# Fitting a nanobody to a Halomonas phage tail assembly protein

A single arginine stands out among the acidic and hydrophobic side chains at this site on a phage tail assembly protein from Halomonas. The site is built mostly from strands and loops, and the binder is a nanobody, numbered sequentially along its chain.

Target: MDEHGTPEYLTYSGDGHCDIELDRMVTLASGVEVGALRMREPTVEDQVRHDEAKGSEAAKEIATMAHLCEMSPDDIKRLPLKSYKRLQEAYQGFLL

Starting nanobody: EVQLVESGGGLVQAGGSLRLSCVASGIDISSVIMAWYRQPPGNERDWVATIVGKSTYYADSVKGRFTVSRDNAKNTLYLQMNSLEPEDTATYYCWDHRHRIWGQGTLVTVSS

Folding the sequences together gives this model.
Amino acid sequence: MDEHGTPEYLTYSGDGHCDIELDRMVTLASGVEVGALRMREPTVEDQVRHDEAKGSEAAKEIATMAHLCEMSPDDIKRLPLKSYKRLQEAYQGFLL
Amino acid sequence: EVQLVESGGGLVQAGGSLRLSCVASGIDISSVIMAWYRQPPGNERDWVATIVGKSTYYADSVKGRFTVSRDNAKNTLYLQMNSLEPEDTATYYCWDHRHRIWGQGTLVTVSS
Repeated sequence: MDEHGTPEYLTYSGDGHCDIELDRMVTLASGVEVGALRMREPTVEDQVRHDEAKGSEAAKEIATMAHLCEMSPDDIKRLPLKSYKRLQEAYQGFLL
Repeated sequence: EVQLVESGGGLVQAGGSLRLSCVASGIDISSVIMAWYRQPPGNERDWVATIVGKSTYYADSVKGRFTVSRDNAKNTLYLQMNSLEPEDTATYYCWDHRHRIWGQGTLVTVSS
């Protein structure tokens, strides 16, 4: 946690992004390896897309995370659950 | 339409350096996951390096020798390759993870 209560692995920028450091390297669907992800700030349009999407709430959330991080739903599904929790925390930080 | 065009390949002696460029059009590379791959002769494409946000990641075989970077004003991705070895001989491709597209490739040949 930094001095403002933000986890040290989350860095919010003034340009509307959050850089998310992962606890380990992960391999995305294409074989691309990353140790960090980047999420853009959700908009009302993103919420509408989520609300109009079909599928379970889990599938809709995964699709939303993929969109915000410039990845595919398959990329999100490959993440360790601990890495995915960091994405959820980053998303919540945009809503505060 | 998204296009990626690699350049900067050539013949270089072992121990030498090259800088590869990948000029993108139809996308803004500053916001996406970009990567370099290489395909040695007669082999499959192997991941080399990734850039996401301000962070960079490298395959073990190139760590400390290769540096990926980008120039957002020129919409160009770079791969600086130092201390080149014959095993680095390959066609190098840039990859746009969001759009799932490759460039045409640029050949790097490292002679001993």

All structures and mutation effects described here are computed, not measured.

At the outset, the binder's Y37, W47 and CDR2 lie along target residues 30 to 37, while CDR3 reaches the target's E70 and D75. Each round mutates the best design so far, called the reference.

## Round 1: Y57S and R98K

Predicted affinity after Y57S and R98K stands above that of the starting design. In CDR2, serine keeps the packing on target M25 and the hydrogen bond to the G35 backbone, but gives up tyrosine's contacts with V34 and A36. In CDR3, lysine preserves the salt bridge to target E70. The contacts do not explain the gain, and both mutations are carried forward.

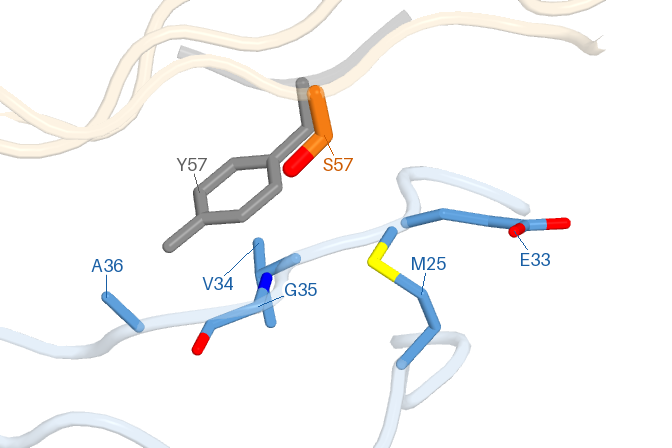
Y57S beside target M25, V34, G35 and A36, with the old side chain gray, the new one orange and the target's residues blue. These views use one predicted model apiece and draw its polar contacts as dashes; some don't hold up in repeat predictions, and the text doesn't count them.

## Round 2: S57L and K98R

With S57L and K98R, predicted binding comes out far weaker than for the reference. Binder S57 had touched target M25 and G35, and K98 had paired with target E70, but the variant finds no reliable placement. Arginine keeps the charge, which makes leucine the likelier suspect.

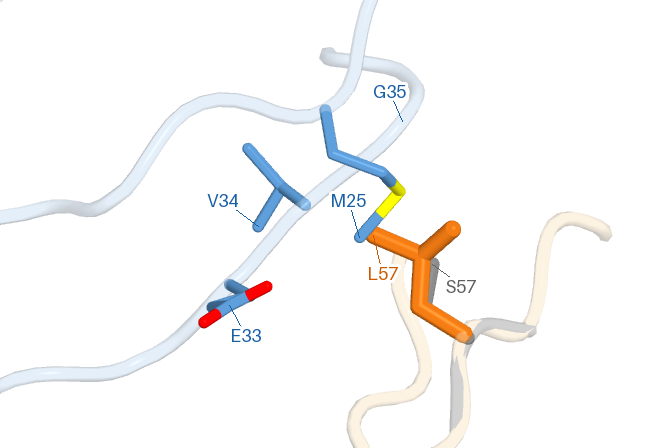
S57L, laid onto the earlier design's pose, near target M25, V34 and G35.

## Round 3: H97V

Set against the reference, the H97V variant shows inferior predicted binding. This CDR3 histidine packs against target L28 and D75 and hydrogen-bonds to target S30 and D75. Valine touches target V32 instead. Its side chain cannot form hydrogen bonds, which probably accounts for the loss.

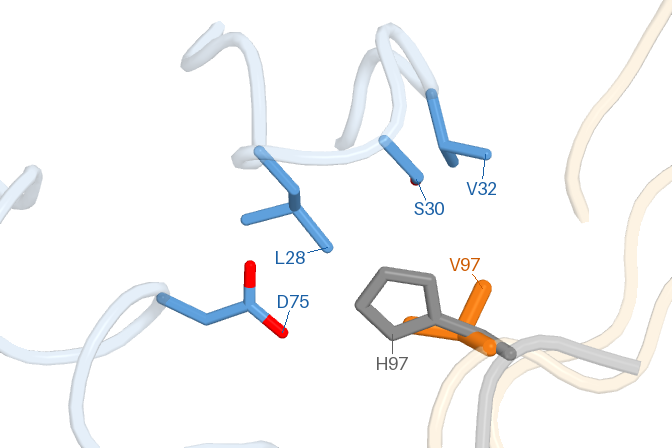
H97V among target L28, S30, V32 and D75.

## Round 4: G53S and R100Y

Think of G53S with R100Y as a predicted upgrade to binding. In CDR2, glycine only grazes target R38, whereas serine hydrogen-bonds to target D19. In CDR3, R100 has no lasting contact in the reference, whereas tyrosine rests on target S30. Either new contact could help, and both mutations join the reference.

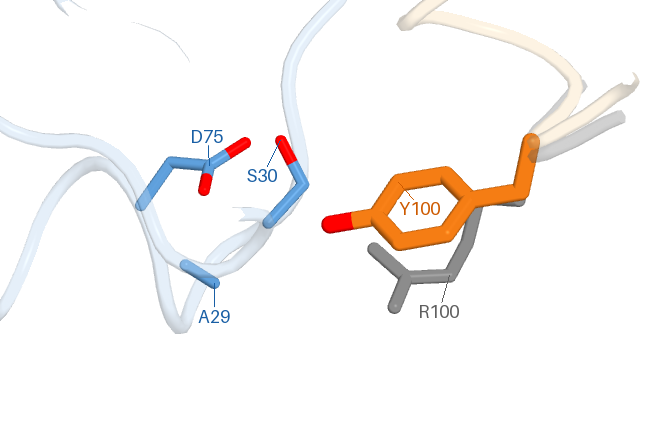
R100Y near target A29, S30 and D75.

## Round 5: S30I and V52A

For S30I and V52A together, the predicted effect on binding is strongly unfavorable. In the reference, binder S30 in CDR1 makes a backbone hydrogen bond to target R38, and V52 in CDR2 covers target V34, A36 and L37. The variant cannot be placed with confidence. Alanine may be too small to fill that hydrophobic patch, though the two mutations are not separated.

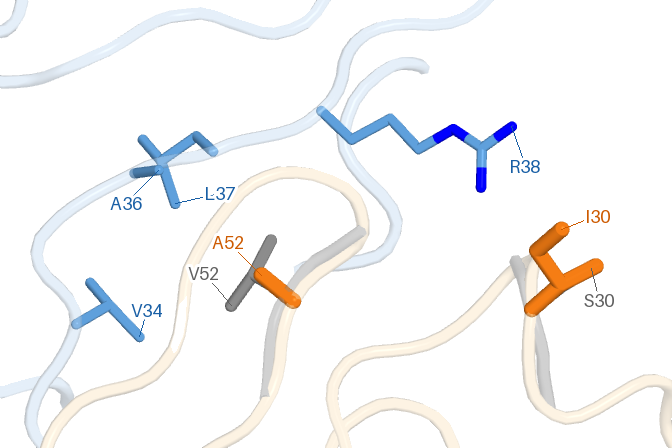
V52A and S30I, laid onto the earlier design's pose, with target V34, A36, L37 and R38.

## Round 6: S53T

Modelled affinity after S53T falls below that of the reference. Threonine keeps serine's hydrogen bond to target D19 and adds packing against it. The contacts show no obvious loss, though a methyl group may sit poorly beside a carboxylate.

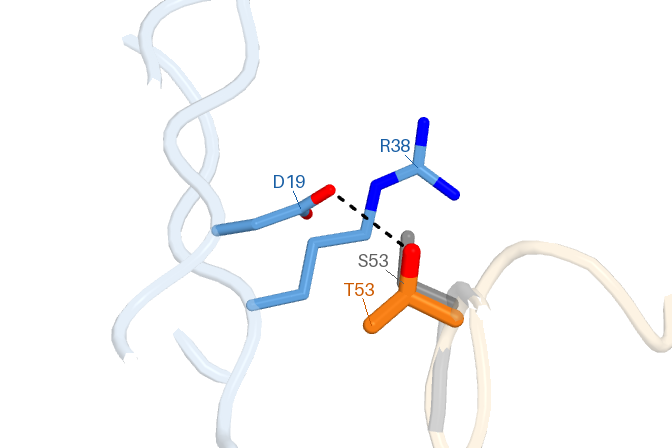
S53T next to target D19 and R38.

## Round 7: I33V and K98R

With I33V and K98R, computed binding comes out weaker. Isoleucine in CDR1 reaches both V34 and M71 of the target, but the shorter valine reaches only V34. Arginine retains the salt bridge to target E70, so the lost methionine contact is the more plausible cause.

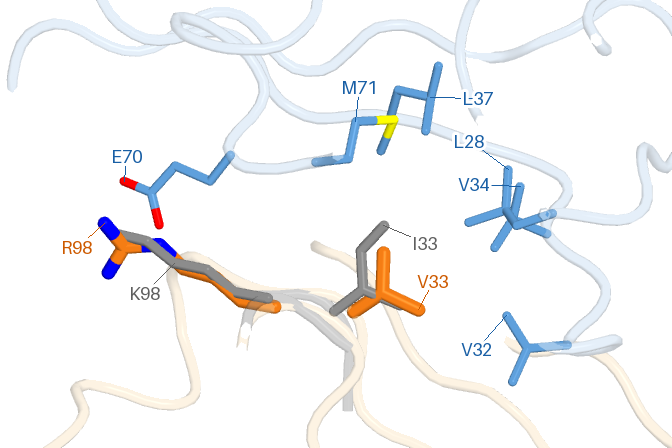
I33V and K98R with target V34, E70 and M71.

## Round 8: Y100V

Compared with the reference, the Y100V variant is predicted to bind far less well. Valine does not keep the ring's contact with target S30. Elsewhere, binder I33 leaves target V34 and M71, and binder Y37 loses its hydrogen bond to the target's V32 backbone. The tyrosine may therefore steady the wider interface.

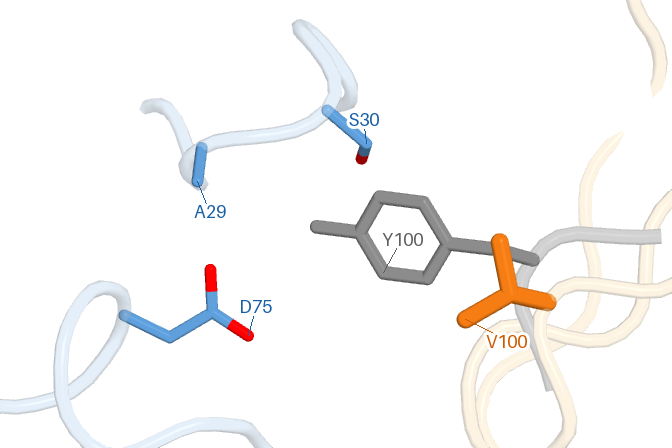
Y100V near target A29, S30 and D75.

## Round 9: S30L

Think of S30L as neutral for predicted binding. The binder's hydrogen bond to target R38 comes from the backbone, so leucine makes it just as serine does. The reference keeps serine. Tolerance of a bulky residue here points toward V52A as the trouble in round 5.

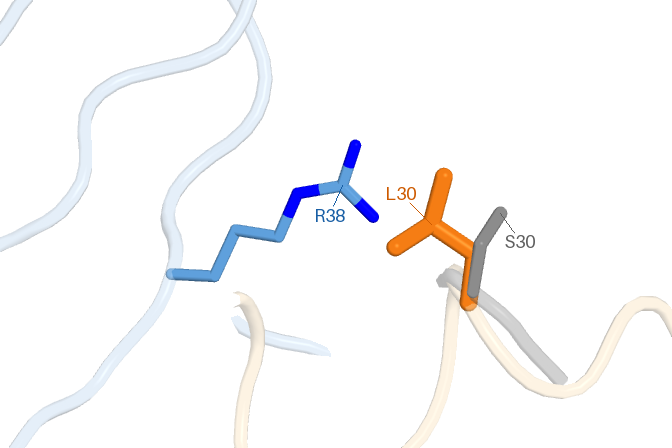
Binder mutation S30L beside target R38.

## Round 10: S30E and V52L

S30E with V52L is computed to be strongly unfavorable. No dependable pose remains to show the earlier contacts of binder S30 with target R38, or of V52 with target V34, A36 and L37. Leucine may overfill a space that suits valine, although the new charge could also contribute.

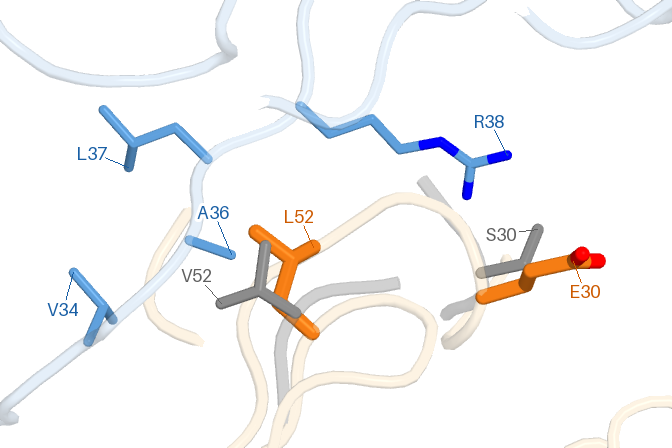
V52L and S30E with target V34, A36, L37 and R38.

## Round 11: S57Y and H97L

Expected affinity after S57Y and H97L stands far below that of the reference, and the binder's placement becomes uncertain. Tyrosine replaces a small residue resting on target M25, while leucine removes the side chain that hydrogen-bonds to target S30 and D75. Round 3 suggests that losing the histidine is part of the cost.

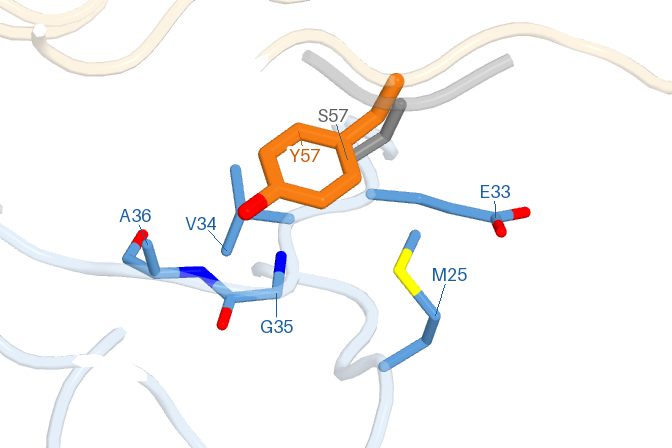
S57Y near target M25, V34, G35 and A36.

## Round 12: S53R and S57Y

With S53R and S57Y, predicted binding comes out much weaker, again without a trustworthy pose. The two serines had met target D19 and M25, respectively. Arginine could in principle pair with D19, but it also brings bulk and like charge near target R38. Tyrosine was accommodated at position 57 in the starting design, so its size alone is an incomplete explanation.

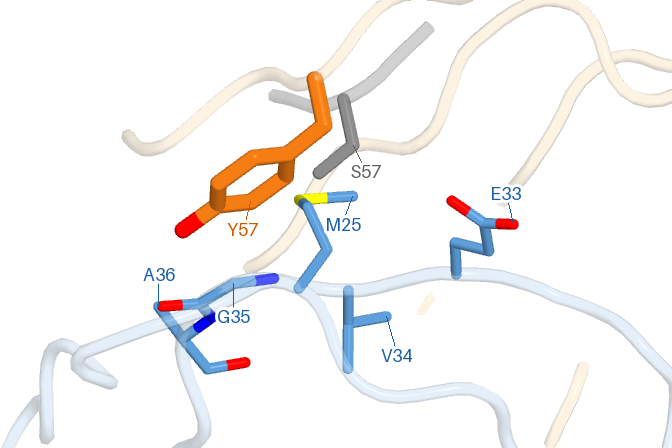
S57Y alongside target M25, E33, V34 and G35.

## Round 13: S31V

Set against the reference, the S31V variant shows superior predicted binding. This CDR1 serine only brushes target R38 and E70, whereas valine packs against R38. An arginine's stem offers nonpolar surface, and covering it apparently outweighs the loss of binder S30's backbone hydrogen bond to the same residue. S31V is carried forward.

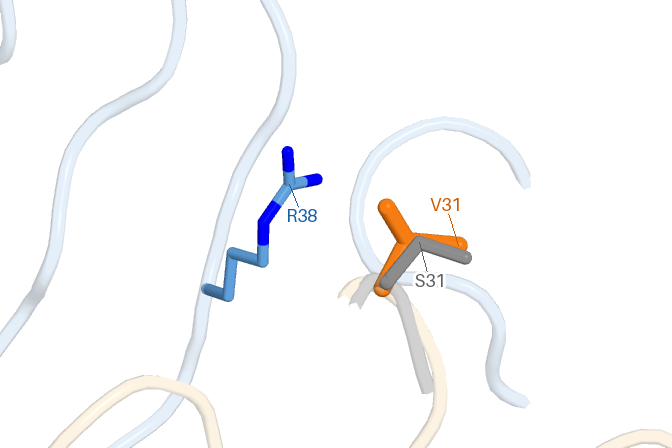
S31V against target R38.

## Round 14: S53G and H99N

Think of S53G with H99N as a downgrade to modelled binding. Glycine gives up serine's hydrogen bond to target D19 and its packing on target R38, and binder V52 slips off target V34. Position 99 in CDR3 has no persistent contact with either side chain, so the lost serine is the likelier cause.

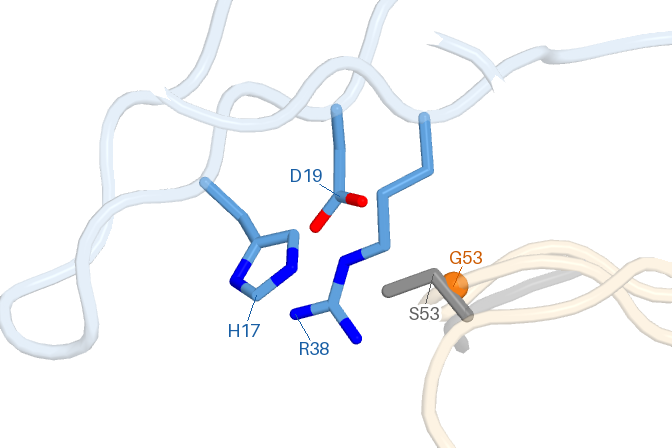
S53G near target H17, D19 and R38.

## Round 15: T50D

The predicted effect of T50D is strongly unfavorable. Threonine in CDR2 packs on target V32 and hydrogen-bonds to the backbone of target E33. Aspartate keeps only the packing, and binder I33 loses target M71. A carboxylate is probably costly to bury against a valine, especially with a glutamate nearby.

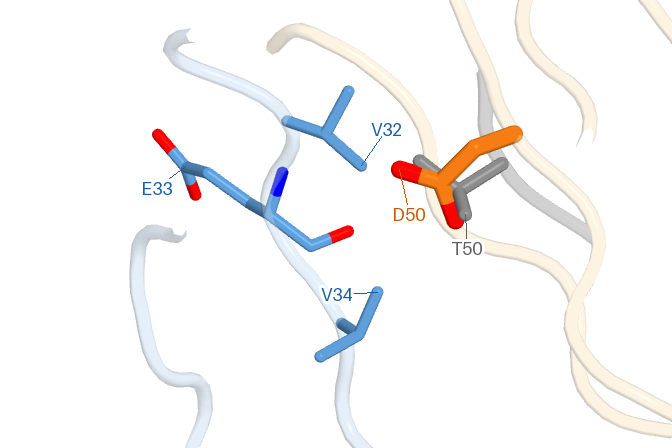
T50D against target V32, E33 and V34.

## Round 16: Y100H

Computed affinity after Y100H lies far below that of the reference. Tyrosine had rested on target S30, but histidine yields no convincing arrangement of the complex. Together with round 8, this suggests that tyrosine's size or hydroxyl matters, and that a ring alone is not enough.

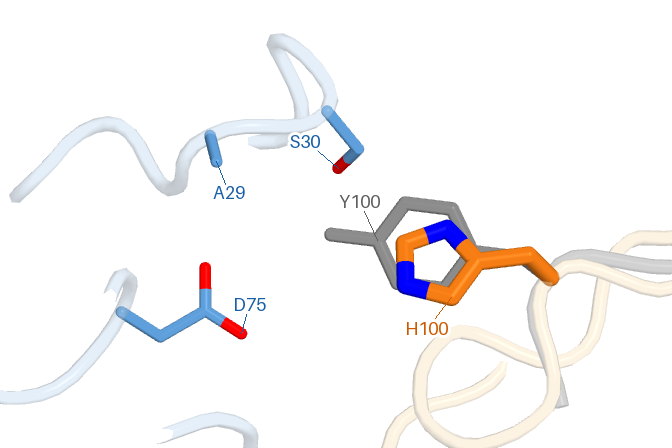
Y100H near target A29, S30 and D75.

## Round 17: K98R

With K98R, predicted binding comes out about equal to the reference. Both side chains pack on target E70 and form a salt bridge with it, and lysine stays. This result strengthens the inference that S57L and I33V drove the losses in rounds 2 and 7.

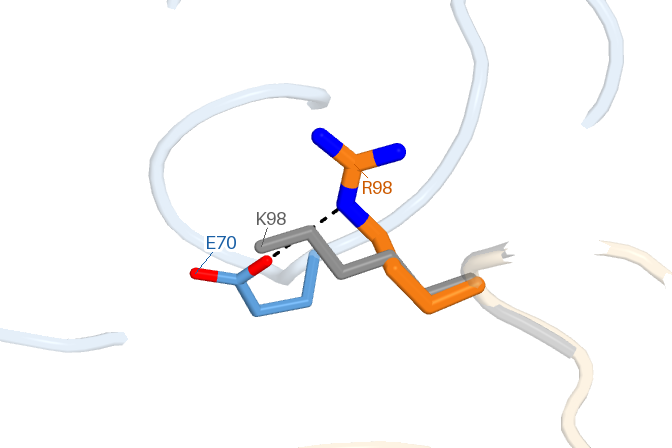
K98R beside target E70.

## Round 18: S57I and K98N

Against the reference, the variant with S57I and K98N has far inferior predicted binding and no settled pose. Isoleucine adds bulk where serine met target M25, and asparagine lacks the charge to form a salt bridge with target E70. Either change could be responsible.

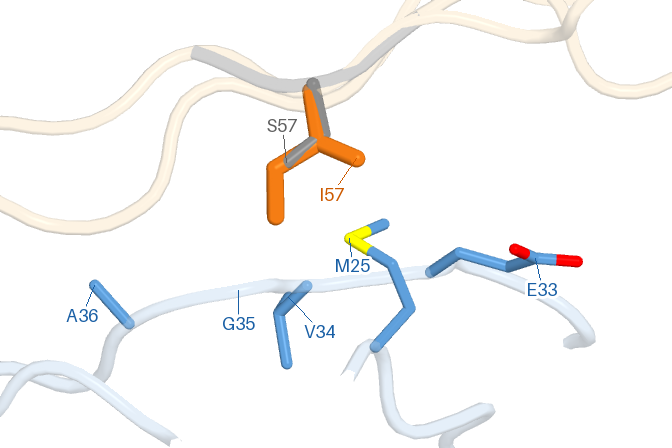
S57I, laid onto the earlier design's pose, near target M25, V34 and G35.

## Round 19: S55I

Think of S55I as a predicted downgrade. This CDR2 serine hardly reaches target G35 and A36, whereas isoleucine packs on A36. The added contact does not explain the decline, though a branched side chain might strain the loop.

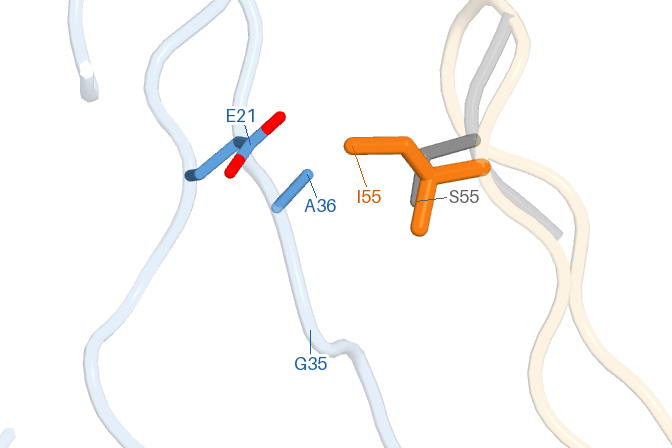
S55I near target E21, G35 and A36.

## What the target wants from a binder

The best design is that of round 13, carrying S31V, G53S, Y57S, R98K and R100Y. It is predicted to bind far better than the starting nanobody, with moderate confidence in the modelled interface.

Final nanobody: EVQLVESGGGLVQAGGSLRLSCVASGIDISVVIMAWYRQPPGNERDWVATIVSKSTSYADSVKGRFTVSRDNAKNTLYLQMNSLEPEDTATYYCWDHKHYIWGQGTLVTVSS

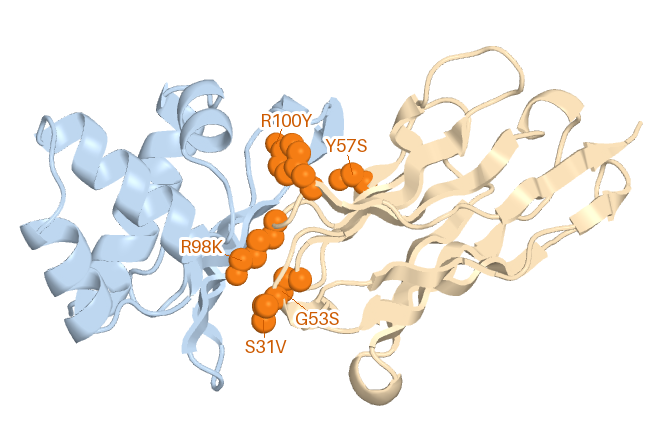
The whole final complex, with the target pale blue, the binder pale orange and the side chains that differ from the start as orange spheres.

The predictions favor closely fitted hydrophobic side chains: binder V31 on target R38, I33 on target M71, and V52 on target V34, A36 and L37. Binder Y37, W47 and W95, never varied here, cover target S30, V32 and E33.

In CDR2 they favor small, uncharged hydroxyl residues, with T50 at the target's E33 backbone, S53 at its D19 and S57 at its M25. In CDR3 they favor H97 for hydrogen bonds to target S30 and D75, lysine or arginine at 98 for target E70, and Y100 against target S30.

They argue against an acid at binder position 50, valine at 97, valine or histidine at 100, threonine at 53 and isoleucine at 55. Shortening I33, resizing V52 and enlarging S57 also look risky, although each was tested only alongside another mutation.